# Nanobody variants against Thermofilum pendens translation initiation factor 5A

The target is translation initiation factor 5A from Thermofilum pendens.

Target sequence: MSTRPEEAGNIKVGSFIVIDGEPCKVVEVEKSKTGKHGSAKARIVGIGFFDGGKRSIVVPTDARVEVPIIKKFTAQVVAFVGDNVQLMNLEDYSTFEIPMPQEEEIKSKLSEGVEVEVWEVMGRHKIMRVRA

Starting nanobody (VHH), numbered sequentially along the chain: QVQLVETGGGLVQPGGSLRLSCTASGFTFSSYFMNWVRQAPGKGLEWLSGIASKSGFKYYADSVKGRFTISRDNAKNTLYLQMNSLQPDDTAVYFCAKLNGGGGSVPFGRGGYIWGQGTQVTVSS

Computed backbone of the complex, before any changes:
């Protein structure tokens, strides 16, 4: 299970939401009533976790939205193949491959044997920091 | 076409040793993290060991640490597993495996392994 349902009215800045199939970190939430007889609405603005793209939705506060389940683990760099890095999850020994991170503070520290903190979100992986 | 061919299995007495080999073709063997896994009768796959491509760092499951040694010869495109102090619960089909990635660009999402046909190891008195 890669997401869970949540009411839009419960979404807070700093949490995560799926917008157009992309996991996004919420940066803005505005709640309003539309007209004299309109239902309450929530405008939610997020930044794509993987692509950095700004996305928004406007939905009723009682509408059901998806929140990504975030799995966090330590992995180790085990190979470089082309422009990709191969990693092994140290908890279950599964392996996966991601594009070389573009953040210089991460990219410059990657070599075989280095341990990293990884977030898995909706089947995709991102290196969040390099450990020692 | 990627191929992995495991050899070296057989029947051995408890406490005995075997050396498995896996000959690889169809991909740049020296660039990939390589793995040994096994499947005992009626059980799921168990990851045993892995070896890094360049550094040669070796990784072991607790169940085999100290008894099994992984190695590779990149010039011969061959992966090895030296198995010592074998016990009846080591009886399984042993497979070598690589991550099923496209080399230069791998789609995010489901990862998968490519396996050989496996080699049977039977430990019995």

All structures and binding outcomes here are computed predictions, not measurements.

Design 1. S55T and F57I alter the binder's CDR2, where S55 hydrogen-bonds to target E112 and F57 rests against target G113. With both swaps in place, the binder is predicted to roughly match the starting design, which remains the current lead. T55 keeps the hydrogen bonds and adds packing against E112, while I57 only grazes G113. CDR3 gains backbone hydrogen bonds to target N84 and E97. Threonine probably fits because it preserves serine's hydroxyl.

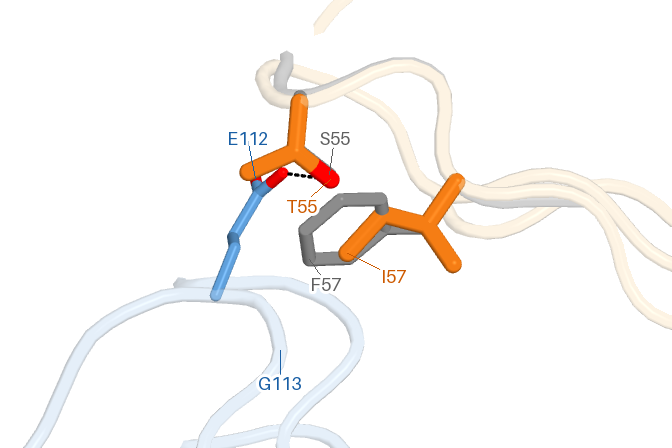
S55T and F57I beside target E112 and G113, with old side chains gray, new ones orange and target residues blue. Here and below, any dashes link polar atoms that lie close in one sampled model; only those that persist from model to model count as bonds in the text.

Design 2. The swaps are A52L, S53A, G103S and V106N. A52 lightly touches target V78 and E112, S53 hydrogen-bonds to E112, G103 grazes target N84 and E97, and V106 has no stable contact. In predicted binding, this variant is probably impaired, and it is set aside. The complex cannot be modelled reliably, so contacts offer no explanation.

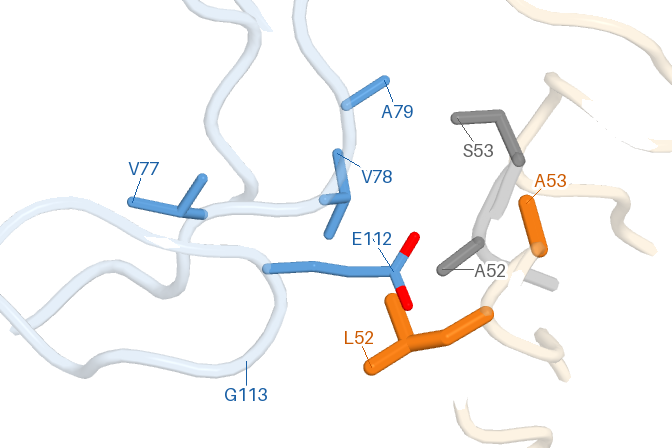
A52L and S53A near target V78, A79 and E112.

Design 3. S53A and V106N return with L99F and G111E. S53 bonds to target E112 and L99 lies against target F96 and E97, while V106 and G111 lack steady partners. Predicted affinity rises, and this becomes the current lead. F99 extends its packing to target Q86 and T95. A53 meets target A79 and forms a backbone hydrogen bond with V78, and binder P107 settles against target S94. The aromatic ring plausibly covers more of the target's strands, though no swap is tested alone.

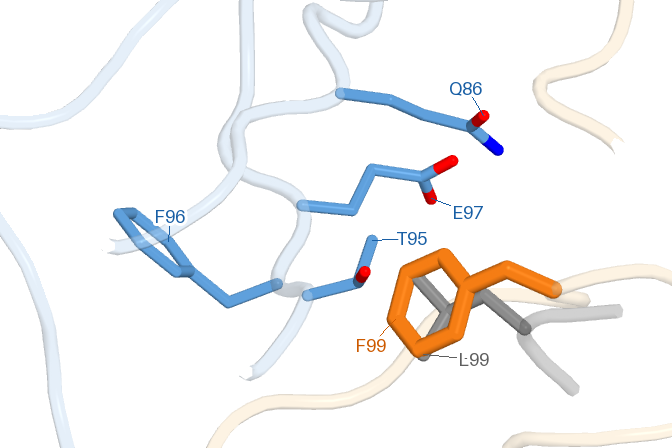
L99F with target Q86, T95, F96 and E97.

Design 4. This design combines A52L, F99L, G104T and S105F. A52 contacts target V78, and F99 covers target Q86 and T95 to E97. G104 skims target T95, F96, G123 and H125, and S105 skims S94. With these swaps in place, the binder is predicted to fall far below the current lead. No dependable pose emerges, and lost ring packing cannot be separated from possible crowding in CDR3.

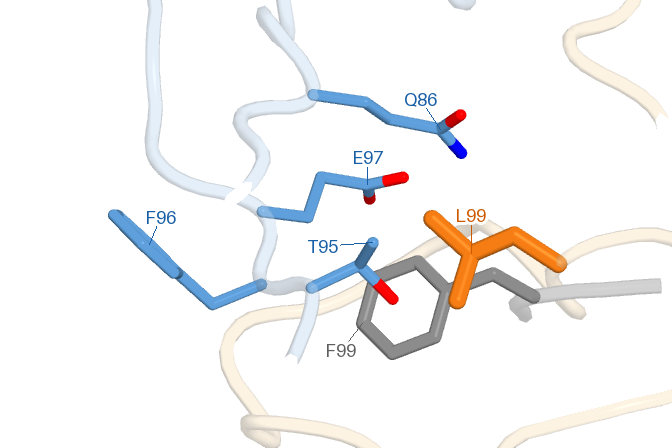
F99L with target Q86, T95, F96 and E97.

Design 5. F57Q, F99Q, G101T and S105I come together. F57 sits against target G113 and F99 against the patch around target T95, while G101 and S105 brush target E97 and S94, respectively. Modelled binding is severely impaired, and the binder has no reliable placement. Trading hydrophobic rings for polar glutamines may cost packing, but the other swaps could also contribute.

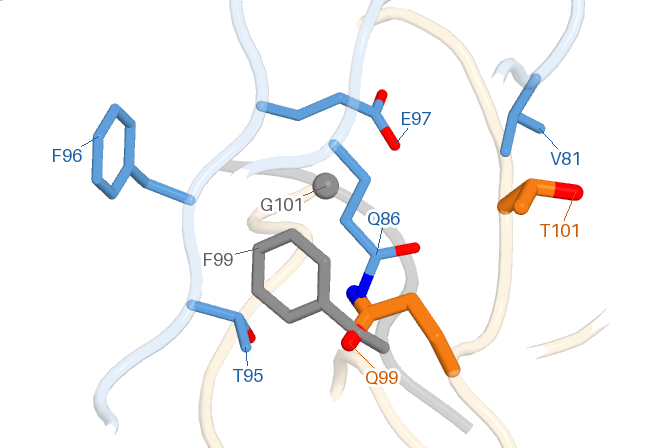
F99Q and G101T near target V81, Q86, T95, F96 and E97.

Design 6. The swaps are A52L, S55T, F99L and G104D. On the target, A52 touches V78, S55 bonds to E112, F99 spans Q86 and T95 to E97, and G104 lies loosely by T95 and F96. Predicted affinity drops sharply, with no trustworthy pose. As in design 4, a side chain replaces G104 alongside A52L and F99L, so lost loop flexibility is one possible cause.

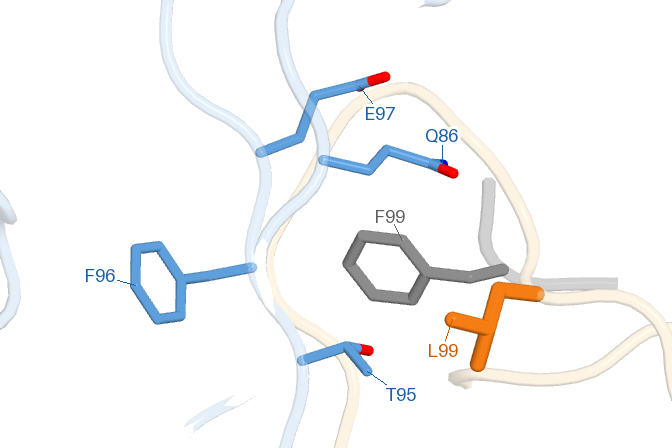
F99L beside target Q86 and T95 to E97.

Design 7. F99L is paired with S105G. F99 covers target Q86 and T95 to E97, and S105 scarcely reaches target S94. With this pair in place, the binder is expected to about match the current lead, which stays. L99 packs only against F96 and E97, and F57 leaves target G113. However, G105 and Y113 gain hydrogen bonds to the target's T95 backbone, and the F33 backbone bonds to target Q86. These bonds may offset the lost packing, making leucine tolerable here.

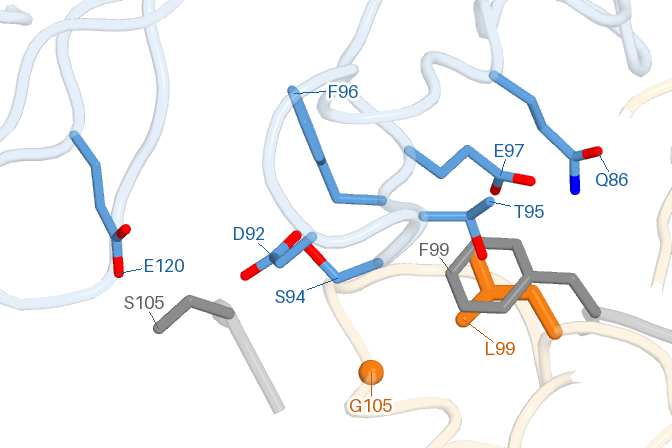
F99L and S105G near target Q86 and S94 to E97.

Design 8. This design carries F33Y, K54Y, S55N and S105Y. F33 in CDR1 lies against target V78, M88 and T95, K54 and S55 bond to target E112, and S105 grazes target S94. Predicted binding is essentially unchanged, and the current lead is kept. The pose, however, is different. Y33 contacts target D51, G53, K54 and R55, N55 bonds to the target's D20 backbone, Y105 meets target M128 and R129, and binder Y54 has no steady partner. The tie therefore says little about how these swaps suit the original site.

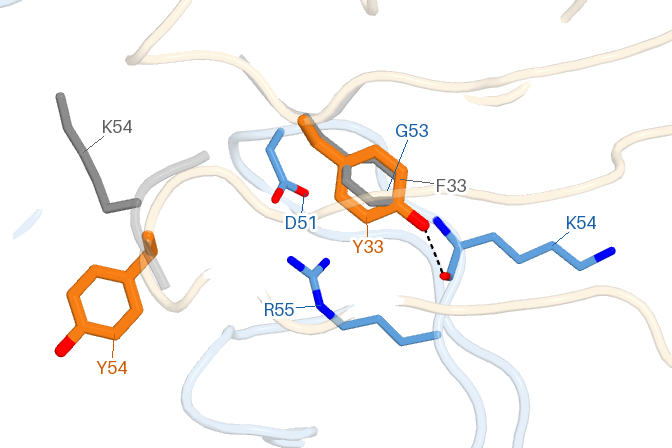
F33Y and K54Y near target D51, G53, K54 and R55, with the old binder laid onto the new pose.

Design 9. The swaps are S31I, Y59N, G101R and Y113N. S31 skims target A79 to V81, Y59 bonds to target Q76 and packs against Q76, V78 and M88, G101 grazes target E97, and Y113 bonds to target T95. Predicted affinity falls. In a shifted pose, N59 keeps the hydrogen bond without the packing, I31 and N113 lack steady contacts, and A52 and A53 lose target V78. R101 forms a salt bridge with E97, apparently too little to repay the lost hydrophobic contact.

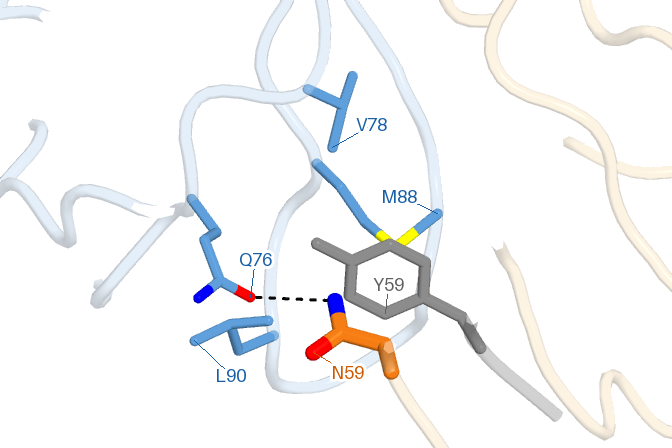
Y59N with target Q76, V78, M88 and L90.

Design 10. S31K, G103T, G104S and Y113D are combined. S31 lies loosely by target A79 to V81 and G104 by target T95 and F96, while G103 has no stable partner and Y113 bonds to T95. With these swaps in place, the binder is predicted to underperform the current lead. The pose shifts: T103 and S104 reach target E120, S104 also meets target K71, K31 stays peripheral and D113 disengages. CDR2 loses its V78 contacts and some E112 packing, which may outweigh the gains in CDR3.

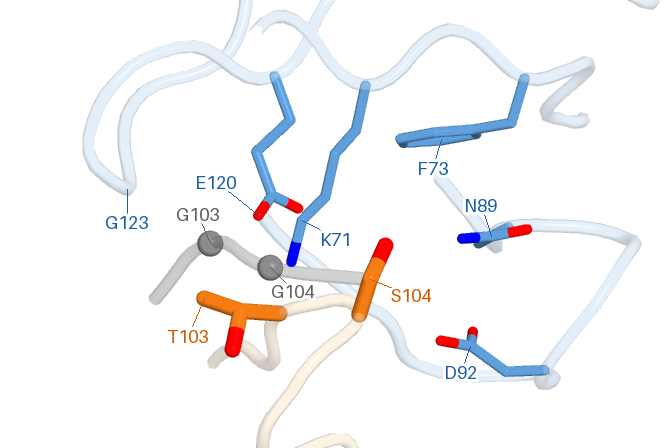
G104S and G103T near target K71 and E120, with the old binder laid onto the new pose.

Design 11. The swaps are A52L, S55T, Y59H and N100G. On the target, A52 touches V78, S55 bonds to E112, and Y59 engages Q76, V78 and M88, while N100 has no lasting contact. Predicted binding is improved, and this becomes the current lead. L52 reaches both V78 and E112, T55 preserves the E112 bonds, and H59 retains the Q76 bond and M88 packing. G100 stays unengaged, and F57 loses its packing against target G113. Leucine may fill the space beside V78 better, although its presence in designs 2, 4 and 6 suggests that any benefit depends on context.

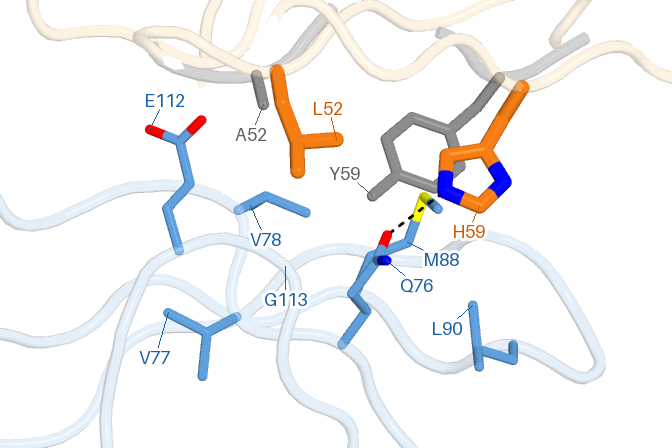
Y59H and A52L with target Q76, V78, M88 and E112.

Design 12. F57I is paired with Y113G. F57 now only brushes target Q76, and Y113 bonds to and rests against target T95. Predicted affinity goes up, making this the current lead. The pose shifts, with I57 packing against Q76 and binder G113 making no steady contact. The A53 and F99 backbones bond to target E112 and Q86, respectively, while F99 leaves target F96 and E97. Removing bulky rings may let the binder seat better, but neither swap can be credited alone.

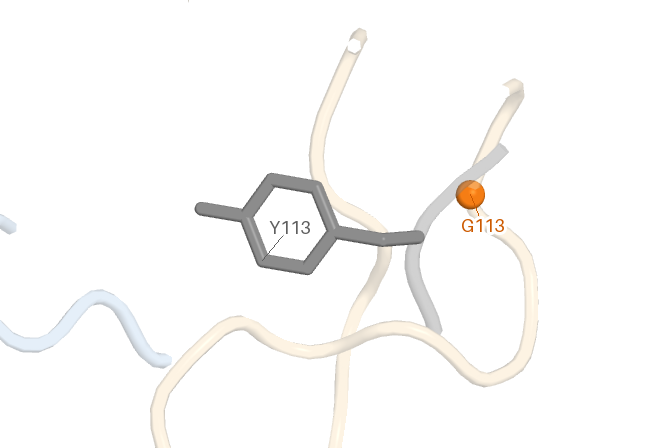
Y113G, with the old binder laid onto the new pose and no target residue close enough to draw.

Design 13. K58T and G103S change binder positions that have no stable target contact. With both in place, the binder is predicted to perform about as well as the current lead, which is retained. Neither new residue engages the target, which probably explains the tie, although the A53 backbone bond to target E112 is lost.

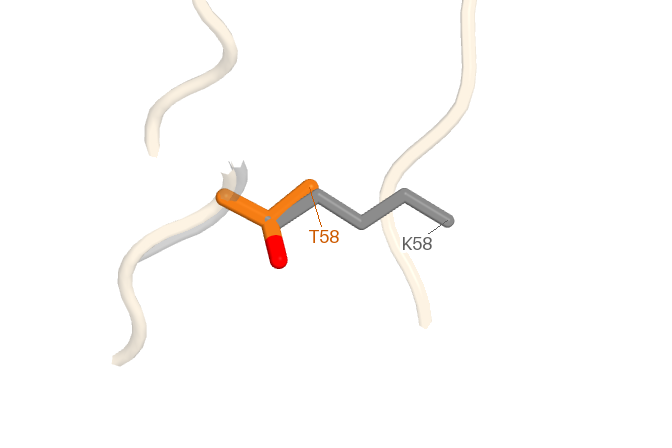
K58T, with no target residue close enough to draw.

Design 14. The swaps are F33T, F99L, G100N and G109T. F33 lies against target V78 and M88, and F99 contacts target T95 and bonds through its backbone to Q86. G100 skims target Q86 and E97, and G109 has no steady partner. Computed binding is greatly impaired, and the pose is unresolved. Shrinking both phenylalanines may strip away packing, and replacing the glycines may restrict CDR3.

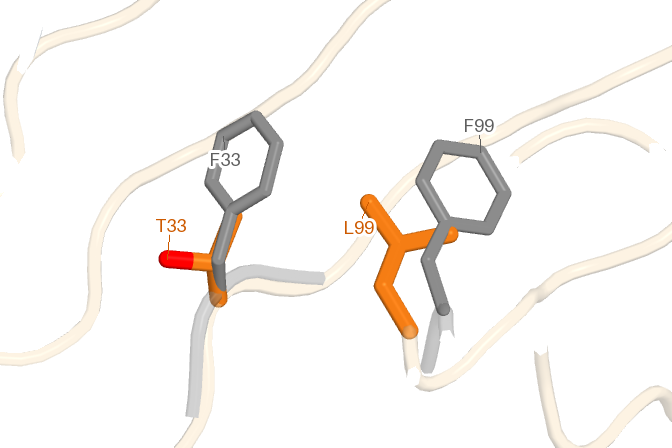
F33T and F99L, with the old binder laid onto the new pose and no target residue near enough to draw.

Design 15. F33Y and F99N replace the ring on target V78 and M88 and the ring on target T95. Predicted affinity falls steeply. Y33 keeps its packing, but N99 hardly reaches target Q86 or T95. Binder Y32 loses target V81 and binder K54 loses its packing against E112, despite new CDR3 backbone bonds to target Q86 and E97. The short, polar asparagine seems the likelier cause, though the tyrosine hydroxyl may also matter.

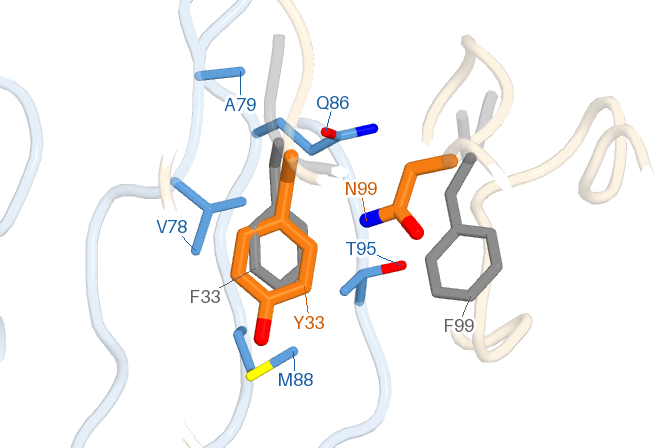
F33Y and F99N with target V78, Q86, M88 and T95.

Design 16. F33H, K54N, H59F and G109Y come together. F33 covers target V78 and M88, K54 holds target E112, H59 bonds to target Q76 and touches M88 and Y93, and G109 is unengaged. With these swaps in place, the binder is predicted to trail the current lead by a wide margin. No reliable pose is available. Phenylalanine cannot supply the side-chain bond to Q76, and histidine may be too polar for the V78 and M88 surface.

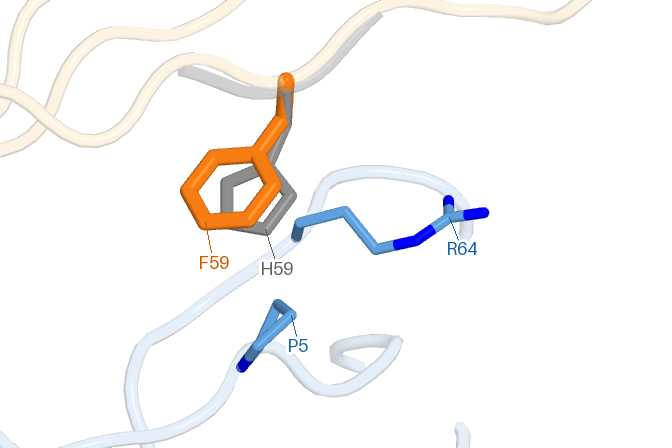
H59F near target P5 and R64, with the old binder laid onto the new pose.

Design 17. T55S, H59Y, F99L and G100N restore starting residues. On the target, T55 engages E112, H59 contacts Q76, M88 and Y93, F99 meets Q86 and T95, and G100 brushes Q86 and E97. Predicted binding is heavily impaired, with no credible pose to explain it. All four residues are accommodated in the starting design, so the current lead's shifted pose may have different requirements.

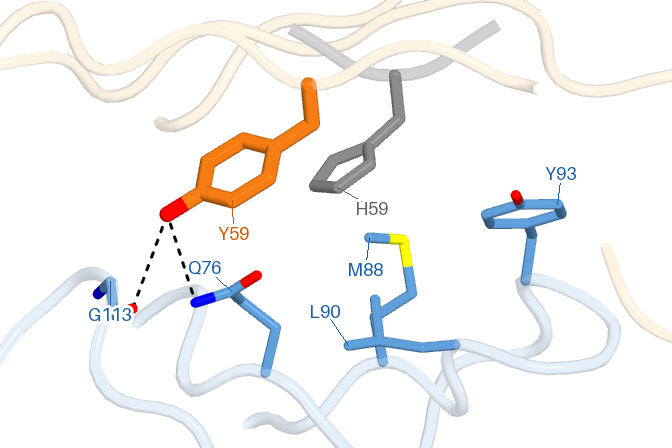
H59Y with target Q76, M88 and Y93.

Design 18. The swaps are F33Y, K54R, T55R and H59Y. F33 rests on target V78 and M88, K54 and T55 bond to target E112, and H59 bonds to target Q76. Predicted affinity is far lower, and the binder cannot be placed with confidence. Arginine complements the charge of E112, but at position 55 it replaces a compact hydroxyl-bearing side chain and may disrupt the close fit. The other swaps may share the blame.

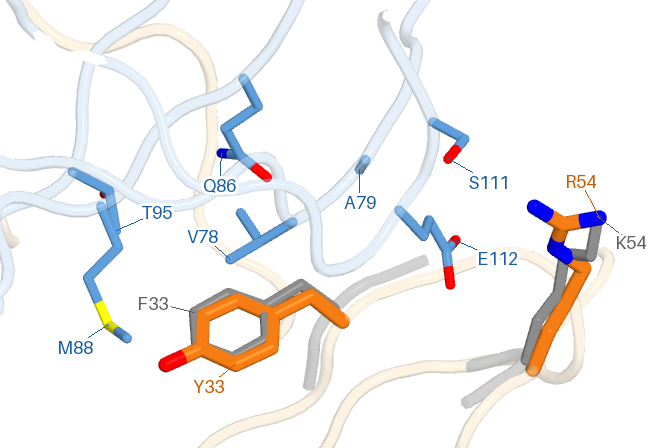
F33Y and K54R near target V78, M88 and E112.

The best overall is design 12, which has a confidently modelled interface and is predicted to bind far better than the start. It carries S53A, L99F, V106N and G111E from design 3, A52L, S55T, Y59H and N100G from design 11, and its own F57I and Y113G.

Final sequence: QVQLVETGGGLVQPGGSLRLSCTASGFTFSSYFMNWVRQAPGKGLEWLSGILAKTGIKHYADSVKGRFTISRDNAKNTLYLQMNSLQPDDTAVYFCAKFGGGGGSNPFGREGGIWGQGTQVTVSS

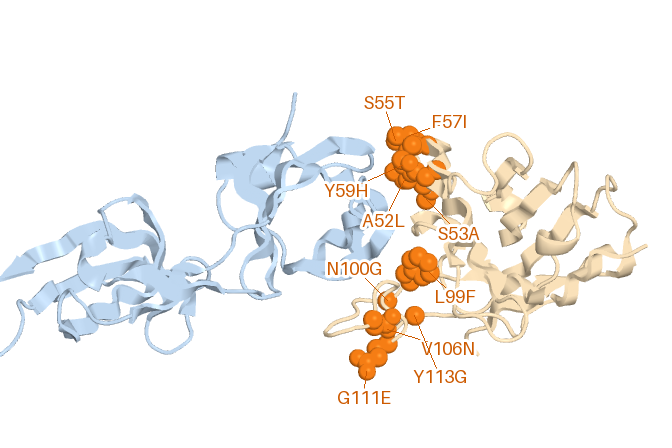
The final complex, with the target pale blue, the binder pale orange and side chains that differ from the start as orange spheres.

The predictions favor a binder that covers the target's strands with hydrophobic side chains: F33 on V78 and M88, L52 on V78 and F99 on T95, flanked by Y32 on V81 and W47 on Y93. At target E112 they favor backbone hydrogen bonds from binder positions 53 to 55, with alanine at 53 and a small hydroxyl-bearing residue at 55. At target Q76 they favor isoleucine at 57 and, at 59, a ring that can also hydrogen-bond, such as histidine. The backbones of binder F99 and P107 anchor CDR3 to target Q86 and T95, and position 113 needs no side chain in this pose.

The predictions disfavor designs with polar residues at binder position 99, smaller polar residues at 33, arginine at 55 or replacements for G104, as well as CDR3 gains that cost CDR2 its hold on target V78. These preferences come from combined swaps, so each may depend on the surrounding sequence.